The target is a DUF5344 family protein from Pseudoflavonifractor. Its site is a mostly helical surface that mixes hydrophobic side chains with polar and acidic ones.

Target sequence: MEKINVNIAALEGKIEKLMALQTECSGIEVTANTLQGSGMSIQVIHAIDDEYAQLKETMLTLLSNSIAFFQNVKSSLVEADDNAANQLN

The starting binder is an antibody Fv: VH: EVQLVESGGGLVQPGKSLKLSCEASGFTFDDYEMHWVRQAPGRGLESVAYISEDGSNTKYADAVKGRFTVSRDNAKNLLFLQMNILKSEDTAMYYCARYSLGLDYWGQGTMVTVSS VL: DIQMTQSPSSLPASLGDRVTINCQASQDFYGQLNWYQQKPGKAPKLLIYYAGYLADGVPSRFSGSGSGRDSSFTISSLESEDIGSYYCQQGVKLPFTFGPGTKLEIK

This is the structural model for those sequences.
């Protein structure tokens, strides 16, 4: 099995892109309040907007988990690199 | 070394215009979104404007929307802030900053004073 | 826009004290909460990113934590060079917004 070589700077770049994606997702507006009135059609539109709001929250949470995962990987690689440098000196 | 150097500040009358510049060096400029942040004397930090890496997306604080325009020239490593219809409340130190894992590099700032 | 608050607004403390500053956002920041130090006459400096990670070269006496809409920033043992103002910032929804700041003073 080949040794996995990970550039800490490249990992930082990917974390930055995930954070930017989370920012982009956060900026998506769910427009529930632009329609007024009562009746079945308006109730269905509000239910669809609620589903999109829940999907948005799910996506933001999944991105948070992914970002946290890669931050922990980065911290582990930094610790391993520091240990290797100390052993050489 | 990463450097950001603002210029173009000064004393200006209300209603007039001013264009700020920020010269970037020591990093691949077009890989990073850039921000303008200002600080009125004795006050806190306030975001002014954002521009995406390729310049295709911008956002503004409500206080400056419609009056200020952020732009960038990636071939020349320059960031700009065009400030129109200046008001006394725009008096501040203006910083350019790079965003990566936070605003990790800032310039020294350029002072804009709007006074009659 | 996401509104940010900080407490306290001013914090007198003695050398060696443990200092804690709190920040609250009007909406979930999903971990994207940063802390900055600004010394008088200087540009701000990033200390903490993503709620709890130290920026390069930042001493380990600084720490942060937070989730949801709340974050805290701690200096475990105050040193004289820590005098200045501290700002939180949400990095999740453009335009990014800062807290009003906390002025840390030696008493």
């Amino acid at each position: 099995m080949e040794k996995i070589n990970v550039n800490i700077a490249a990992l930082e770049g990917k974390i930055e892109k995930l954070m930017a994606l989370q920012t982009e997702c956060s900026g998506i507006e769910v427009t529930a309040n632009t329609l007024q009135g009562s009746g079945m059609s308006i109730q269905v539109i509000h239910a669809i907007d609620d589903e999109y709001a829940q999907l948005k929250e799910t996506m933001l949470t999944l991105l948070s988990n992914s970002i946290a995962f890669f931050q922990n990987v980065k911290s582990s690689l930094v610790e391993a690199d520091d240990n290797a440098a100390n052993q050489l000196n | 070394e990463v450097q950001l150097v603002e210029s173009g500040g000064g004393l200006v009358q209300p209603g007039k215009s001013l264009k700020l510049s920020c010269e970037a060096s020591g990093f691949t400029f077009d890989d990073y979104e850039m921000h303008w942040v200002r600080q009125a004397p004795g006050r806190g930090l306030e975001s002014v404007a954002y521009i995406s890496e390729d310049g295709s997306n911008t956002k503004y604080a409500d206080a400056v929307k419609g009056r200020f325009t952020v732009s960038r020239d990636n071939a020349k490593n320059l960031l700009f802030l065009q400030m129109n219809i200046l008001k006394s409340e725009d008096t501040a130190m203006y910083y350019c900053a790079r965003y990566s894992l936070g605003l990790d590099y800032w310039g020294q700032g350029t002072m804009v004073t709007v006074s009659s | 826009d996401i509104q940010m608050t900080q407490s306290p607004s001013s914090l007198p403390a003695s050398l060696g004290d443990r200092v804690t500053i709190n920040c609250q956002a009007s909406q979930d920041f999903y971990g994207q909460l940063n802390w900055y130090q600004q010394k008088p006459g200087k540009a701000p400096k990033l200390l903490i990113y993503y709620a709890g990670y130290l920026a390069d070269g930042v001493p380990s006496r600084f720490s942060g934590s937070g989730s949801g809409r709340d974050s805290s920033f701690t200096i475990s043992s105050l040193e004289s060079e820590d005098i200045g103002s501290y700002y939180c910032q949400q990095g999740v929804k453009l335009p990014f917004t800062f807290g009003p700041g906390t002025k840390l003073e030696i008493k």

Nothing here is measured in a laboratory: structures are computed, and each effect is judged by how a predictive model rates the interface. Numbering runs sequentially along each chain. Antibody residues are marked heavy-chain or light-chain, and unmarked residues are the target's.

## Mutant 1

Heavy-chain Leu101, in CDR-H3, packs against Glu12, Ile15 and Glu16, while light-chain Val92, in CDR-L3, only grazes Gln22, Thr23 and Ser26. What does heavy-chain L101F + light-chain V92L do?

The modelled interface improves greatly, and both substitutions are kept. The phenylalanine additionally reaches Met19. The new leucine packs on Gln22 and Ser26, with backbone hydrogen bonds to Thr23 and Ser26. Both probably fill spare room, though their contributions cannot be separated.

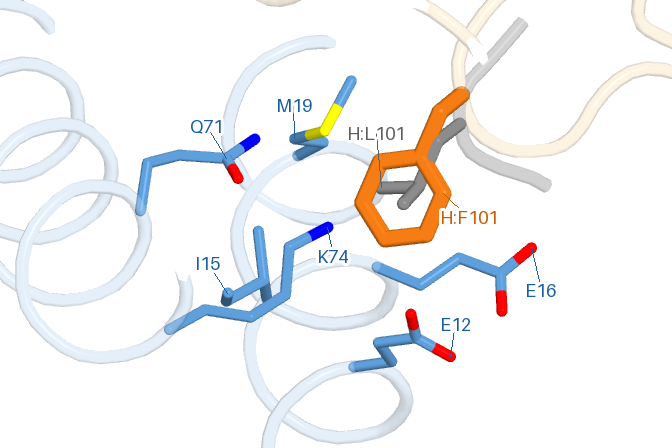
Heavy-chain L101F, old side chain gray and new orange, with target residues including Glu12, Ile15, Glu16 and Met19 in blue. Only one of the repeated predictions is pictured each time, with dashes for its possible hydrogen bonds; some don't hold up in repeat predictions, and the text doesn't count them.

## Mutant 2

Heavy-chain Ser100 now hydrogen-bonds to Glu16, light-chain Gln32 (CDR-L1) to Gln22 and the Met19 backbone, and light-chain Leu92 to Thr23 and Ser26. How does heavy-chain S100Q + light-chain Q32I + L92F fare?

Predicted binding is sharply reduced, and no reliable arrangement emerges. Isoleucine's side chain cannot hydrogen-bond, which is one plausible cause.

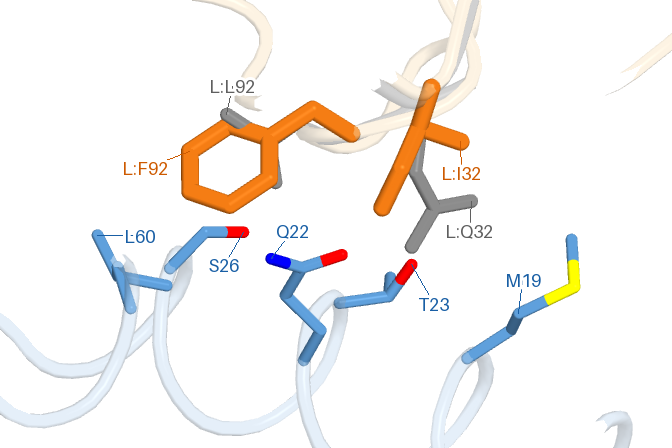
Light-chain L92F + Q32I overlaid on the earlier pose, near Met19, Gln22, Thr23 and Ser26.

## Mutant 3

Light-chain Leu92 rests on Gln22 and Ser26, and light-chain Leu94 on Thr23. What follows from light-chain L92Y + L94S?

The modelled interaction gets weaker. The tyrosine packs on Ser26 and Leu60, the serine finds no lasting partner, and the antibody shifts, taking heavy-chain Phe101 off Glu12 and Ile15. Changes in one loop can apparently disturb distant packing.

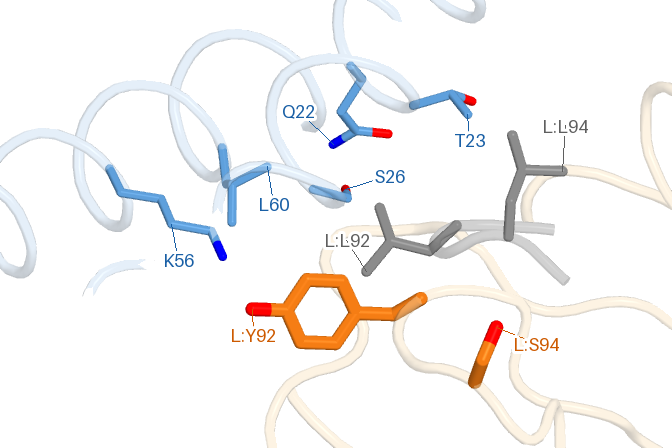
Light-chain L92Y + L94S with Gln22, Thr23, Ser26 and Leu60.

## Mutant 4

Light-chain Tyr30, in CDR-L1, covers Leu60 and Thr61, and light-chain Leu92 packs on Gln22 and Ser26. What about light-chain Y30N + L92T?

This mutant comes out far behind in the prediction. The asparagine hydrogen-bonds to Ser26 but leaves Leu60 and Thr61, and the threonine makes only glancing contact. New polar bonds seem poor compensation for lost packing.

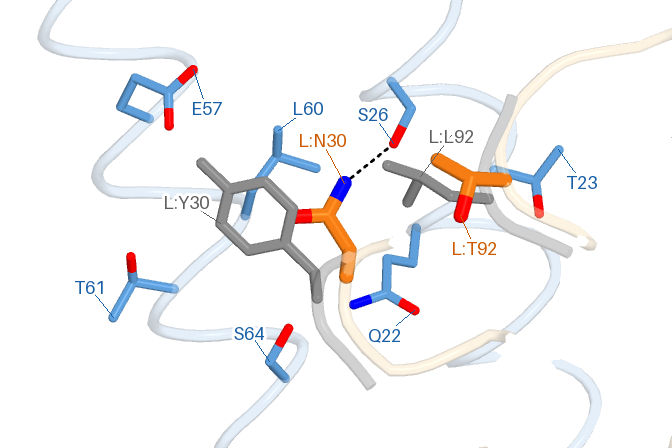
Light-chain Y30N + L92T with Gln22, Ser26, Leu60 and Thr61.

## Mutant 5

Heavy-chain Ser100 bonds to Glu16, and light-chain Phe96, in CDR-L3, lies against Thr23. What is the effect of heavy-chain S100E + light-chain F96W?

The modelled interface deteriorates. The tryptophan still meets Thr23, but the new glutamate sits near Glu12 and Glu16, making charge repulsion the likelier cause.

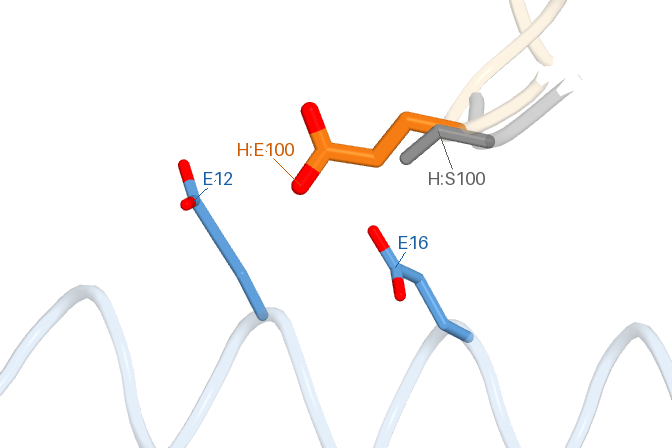
Heavy-chain S100E beside Glu12 and Glu16.

## Mutant 6

Light-chain Gln32 bonds to Met19 and Gln22, while light-chain Tyr53, in CDR-L2, packs on Gln71 and bonds to Asn72. How does light-chain Q32F + Y53Q compare?

The pair is predicted to impair binding severely, leaving no dependable model of the complex. As in mutant 2, light-chain position 32 loses its polar tip, which may matter.

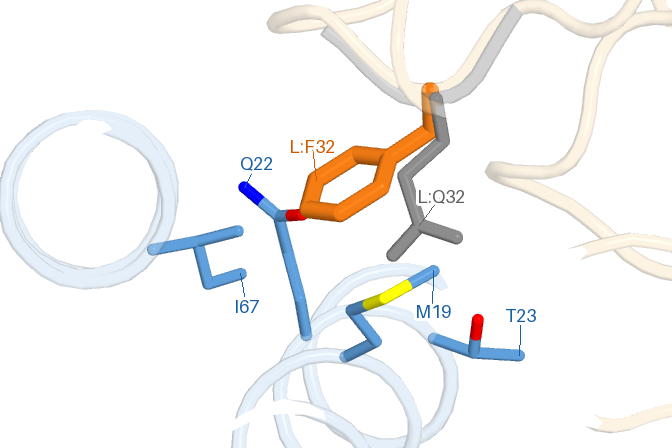
Light-chain Q32F superimposed on the earlier pose, near Met19, Gln22 and Thr23.

## Mutant 7

Light-chain Tyr53 meets Gln71 and Asn72, and light-chain Leu92 meets Gln22, Thr23 and Ser26. What happens with light-chain Y53F + L92F?

Predicted binding is reduced. The first phenylalanine packs on Gln71 and Asn72 without the hydrogen bond. The second keeps the leucine's contacts and adds Leu60. The contacts offer no clear explanation, and touching more residues evidently guarantees nothing.

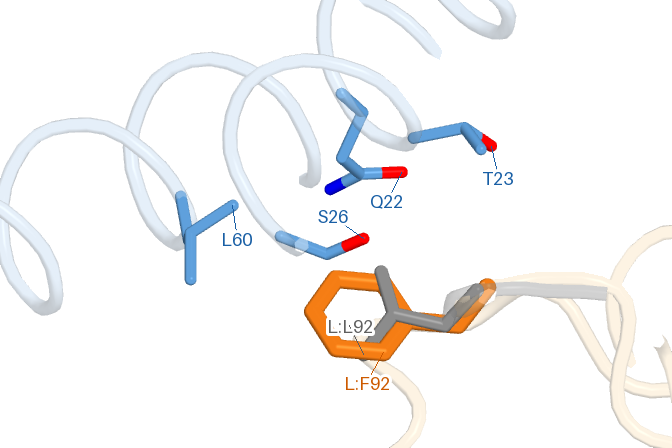
Light-chain L92F with Gln22, Thr23, Ser26 and Leu60.

## Mutant 8

Heavy-chain Tyr32, in CDR-H1, brushes Glu16, heavy-chain Phe101 packs on Glu12, Ile15, Glu16 and Met19, and the light-chain framework residue Tyr49 bonds to Lys74. What does heavy-chain Y32W + F101Y + light-chain Y49P bring?

The modelled interaction gets much weaker, with no trustworthy placement of the antibody. Proline could distort the framework strand, although either enlarged ring might also fit badly.

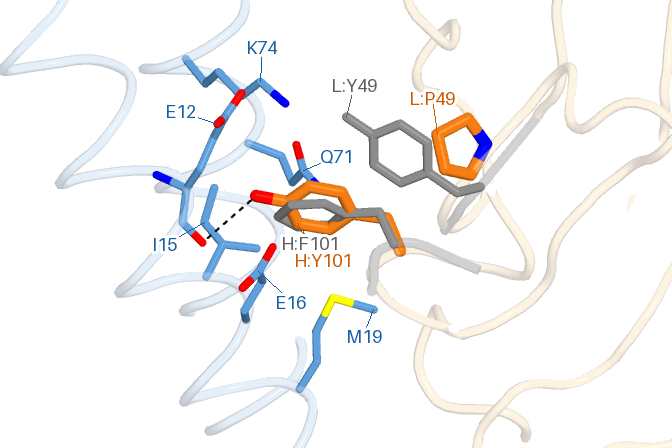
Heavy-chain F101Y + light-chain Y49P with Ile15, Met19, Gln71 and Lys74.

## Mutant 9

Light-chain Tyr30 lies on Leu60 and Thr61, and light-chain Tyr49 reaches Lys74. Where does light-chain Y30V + Y49P land?

It falls far behind in the prediction and settles into no convincing position. Valine is probably too short to replace the ring, and the proline is again suspect.

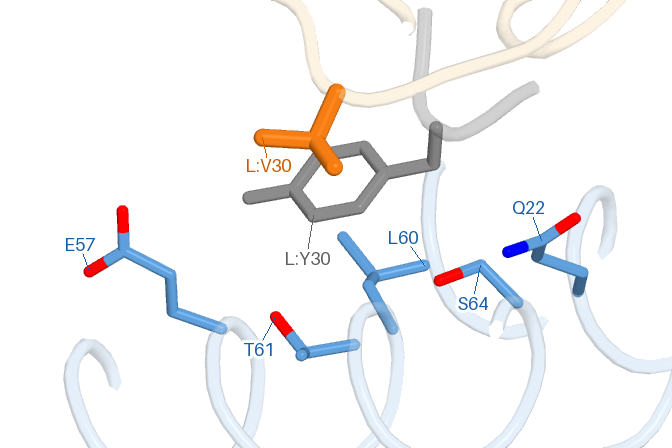
Light-chain Y30V laid over the earlier pose, near Gln22, Leu60 and Thr61.

## Mutant 10

Light-chain Lys93, in CDR-L3, forms a salt bridge with Glu29, while light-chain Tyr30 covers Leu60 and Thr61. What results from light-chain Y30N + K93Y?

The modelled interface deteriorates badly, and the docking becomes uncertain. Giving up both aromatic packing and a charge pair is the likely reason.

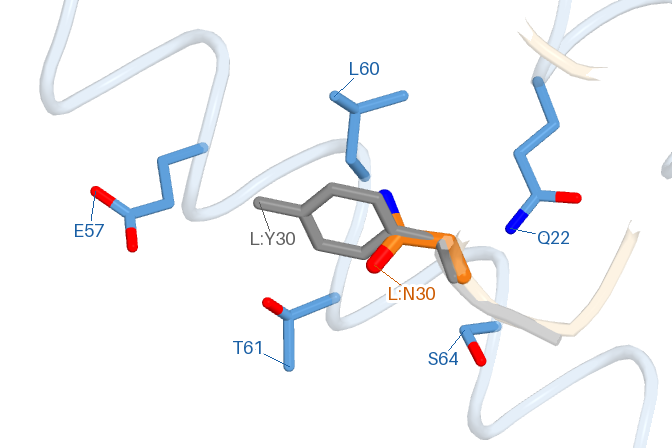
Light-chain Y30N with Gln22, Leu60 and Thr61.

## Mutant 11

Heavy-chain Tyr32 hardly reaches Glu16, and light-chain Gln32 bonds to Met19 and Gln22. How does heavy-chain Y32K + light-chain Q32R perform?

Predicted binding is improved, making this the best design so far. The lysine forms a salt bridge with Glu16. The arginine preserves the glutamine's contacts, packs on Gln22 and adds a hydrogen bond to Thr23. Charge pairing and longer polar reach may both contribute.

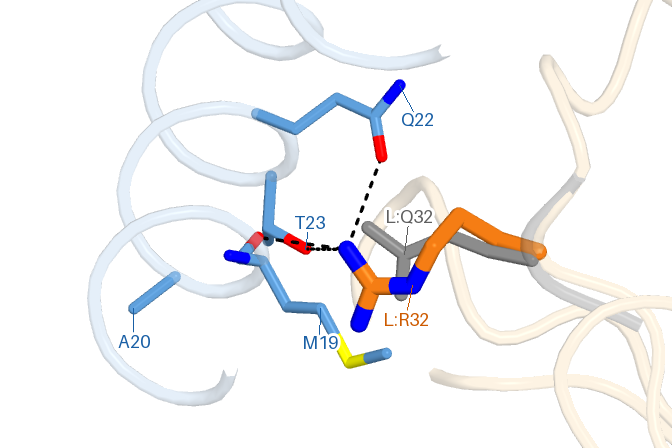
Light-chain Q32R with Met19, Ala20, Gln22 and Thr23.

## Mutant 12

Heavy-chain Asn57, in CDR-H2, has no consistent target partner, while light-chain Tyr53 contacts Gln71 and Asn72. What comes of heavy-chain N57S + light-chain Y53L?

Predicted binding is essentially unchanged, and neither substitution is kept. The serine also lacks a partner, and the leucine still packs on Gln71. The bond to Asn72 therefore looks dispensable.

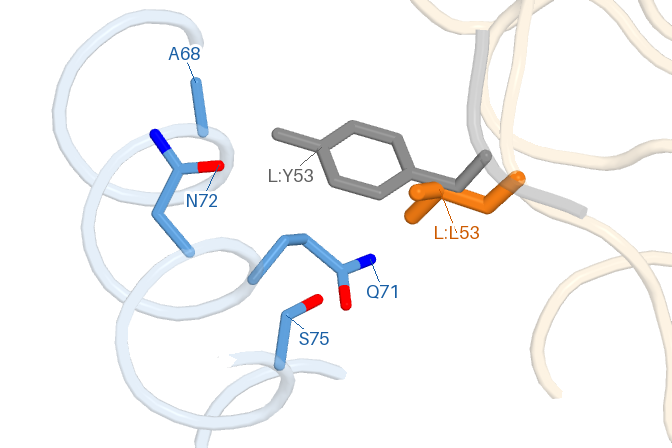
Light-chain Y53L beside Gln71 and Asn72.

## Mutant 13

Light-chain Arg32 bonds to Met19, Gln22 and Thr23, light-chain Leu92 packs on Gln22 and Ser26, and light-chain Lys93 now only skims Ser26 and Glu29. What does light-chain R32T + L92Y + K93Y do?

The modelled interaction weakens drastically, yielding no credible complex. Threonine probably lacks the arginine's reach, and both tyrosines have already appeared in mutants that fell behind.

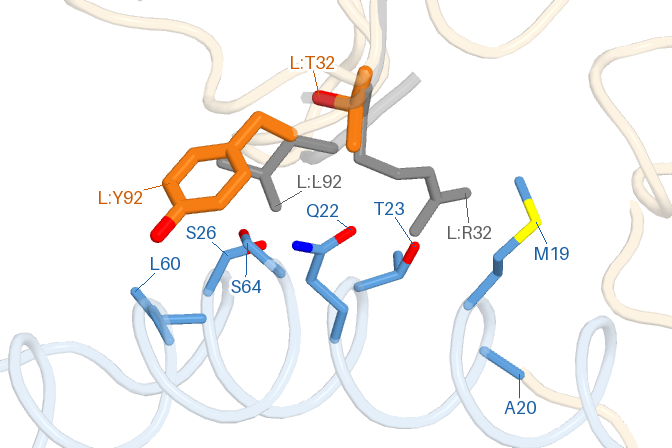
Light-chain L92Y + R32T with Met19, Gln22, Thr23 and Ser26.

## Mutant 14

Heavy-chain Lys32 pairs with Glu16. Light-chain Tyr30 packs on Leu60 and Thr61, with backbone hydrogen bonds to Gln22 and Ser64. How does heavy-chain K32H + light-chain Y30M turn out?

It comes out behind in the prediction. Histidine, usually uncharged, loses the salt bridge, and methionine holds Leu60 and Ser64 but not Thr61 or Gln22. Either loss could be responsible.

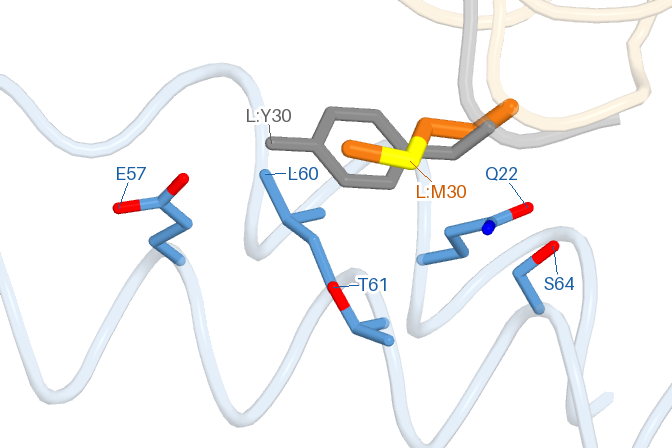
Light-chain Y30M with Gln22, Leu60, Thr61 and Ser64.

## Mutant 15

Light-chain Tyr49 is now only in faint contact with Gln71 and Lys74, while light-chain Leu92 remains on Gln22 and Ser26. What follows from light-chain Y49L + L92F?

Predicted binding drops steeply. The new leucine grazes Gln71, the phenylalanine again adds Leu60, and neighbouring residues lose contacts with Gln22 and Met19. The ring may displace CDR-L1, or the framework tyrosine may support the loops, but the size of the drop is hard to explain.

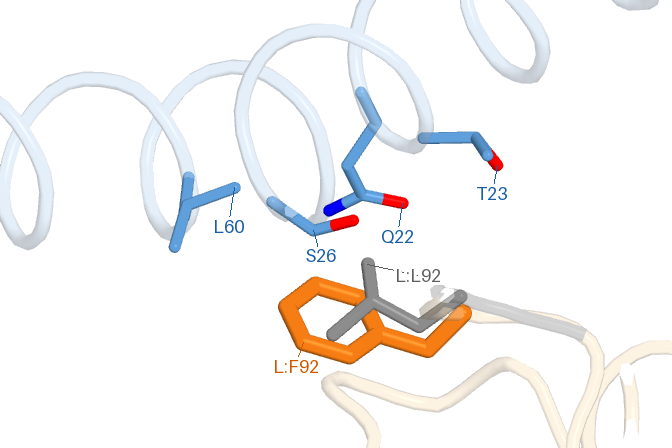
Light-chain L92F among Gln22, Thr23, Ser26 and Leu60.

## Mutant 16

Heavy-chain Ser100 bonds to Glu16. Light-chain Tyr50, in CDR-L2, packs on Met19 and Ile67 and bonds to Ser64, and light-chain Tyr53 contacts Gln71 and Asn72. What is the effect of heavy-chain S100G + light-chain Y50S + Y53L?

The modelled interface improves, and all three substitutions are kept. The glycine and the new serine scarcely contact the target, the leucine packs on Gln71, and light-chain Lys93 regains its salt bridge with Glu29. Smaller side chains may let the antibody settle better, though the contacts do not establish this.

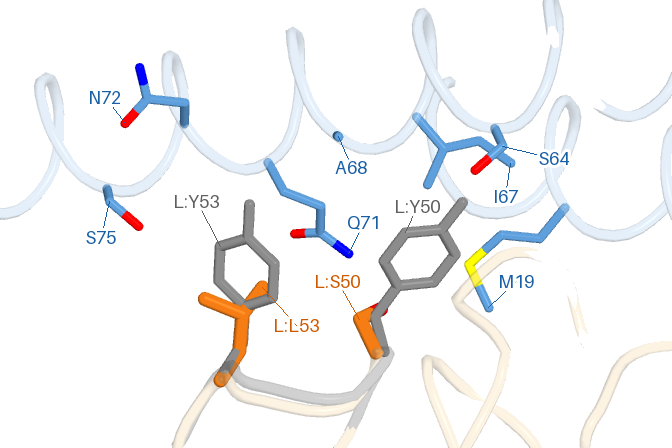
Light-chain Y50S + Y53L with Met19, Ser64, Ile67, Gln71 and Asn72.

## What the target wants

The best design overall is mutant 16: VH: EVQLVESGGGLVQPGKSLKLSCEASGFTFDDKEMHWVRQAPGRGLESVAYISEDGSNTKYADAVKGRFTVSRDNAKNLLFLQMNILKSEDTAMYYCARYGFGLDYWGQGTMVTVSS VL: DIQMTQSPSSLPASLGDRVTINCQASQDFYGRLNWYQQKPGKAPKLLIYSAGLLADGVPSRFSGSGSGRDSSFTISSLESEDIGSYYCQQGLKLPFTFGPGTKLEIK

It carries heavy-chain Y32K + S100G + L101F and light-chain Q32R + Y50S + Y53L + V92L. It comes out far ahead of the start in the prediction, although confidence in its interface is only moderate.

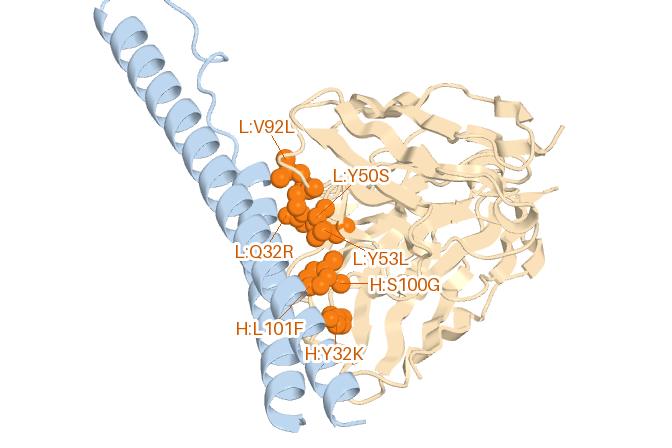
The final complex, target pale blue and antibody pale orange, with side chains that differ from the start as orange spheres.

Since substitutions always come in groups, single-position preferences are inferences. For packing, the predictions favor heavy-chain Phe101 over Ile15 and Met19, light-chain Tyr30 over Leu60 and Thr61, light-chain Leu92 against Gln22 and Ser26, and light-chain Leu94 and Phe96 on Thr23. They favor positive charges at heavy-chain 32 and light-chain 93, facing Glu16 and Glu29, and a long hydrogen-bond donor at light-chain 32 for Gln22 and the Met19 backbone. Heavy-chain 100 seems best kept small, while light-chain 50 and 53 can do without rings.

The predictions argue against adding negative charge near Glu12 and Glu16, putting aromatic or smaller residues at light-chain 92, placing short or nonpolar ones at light-chain 32, and replacing light-chain Tyr30 or Tyr49.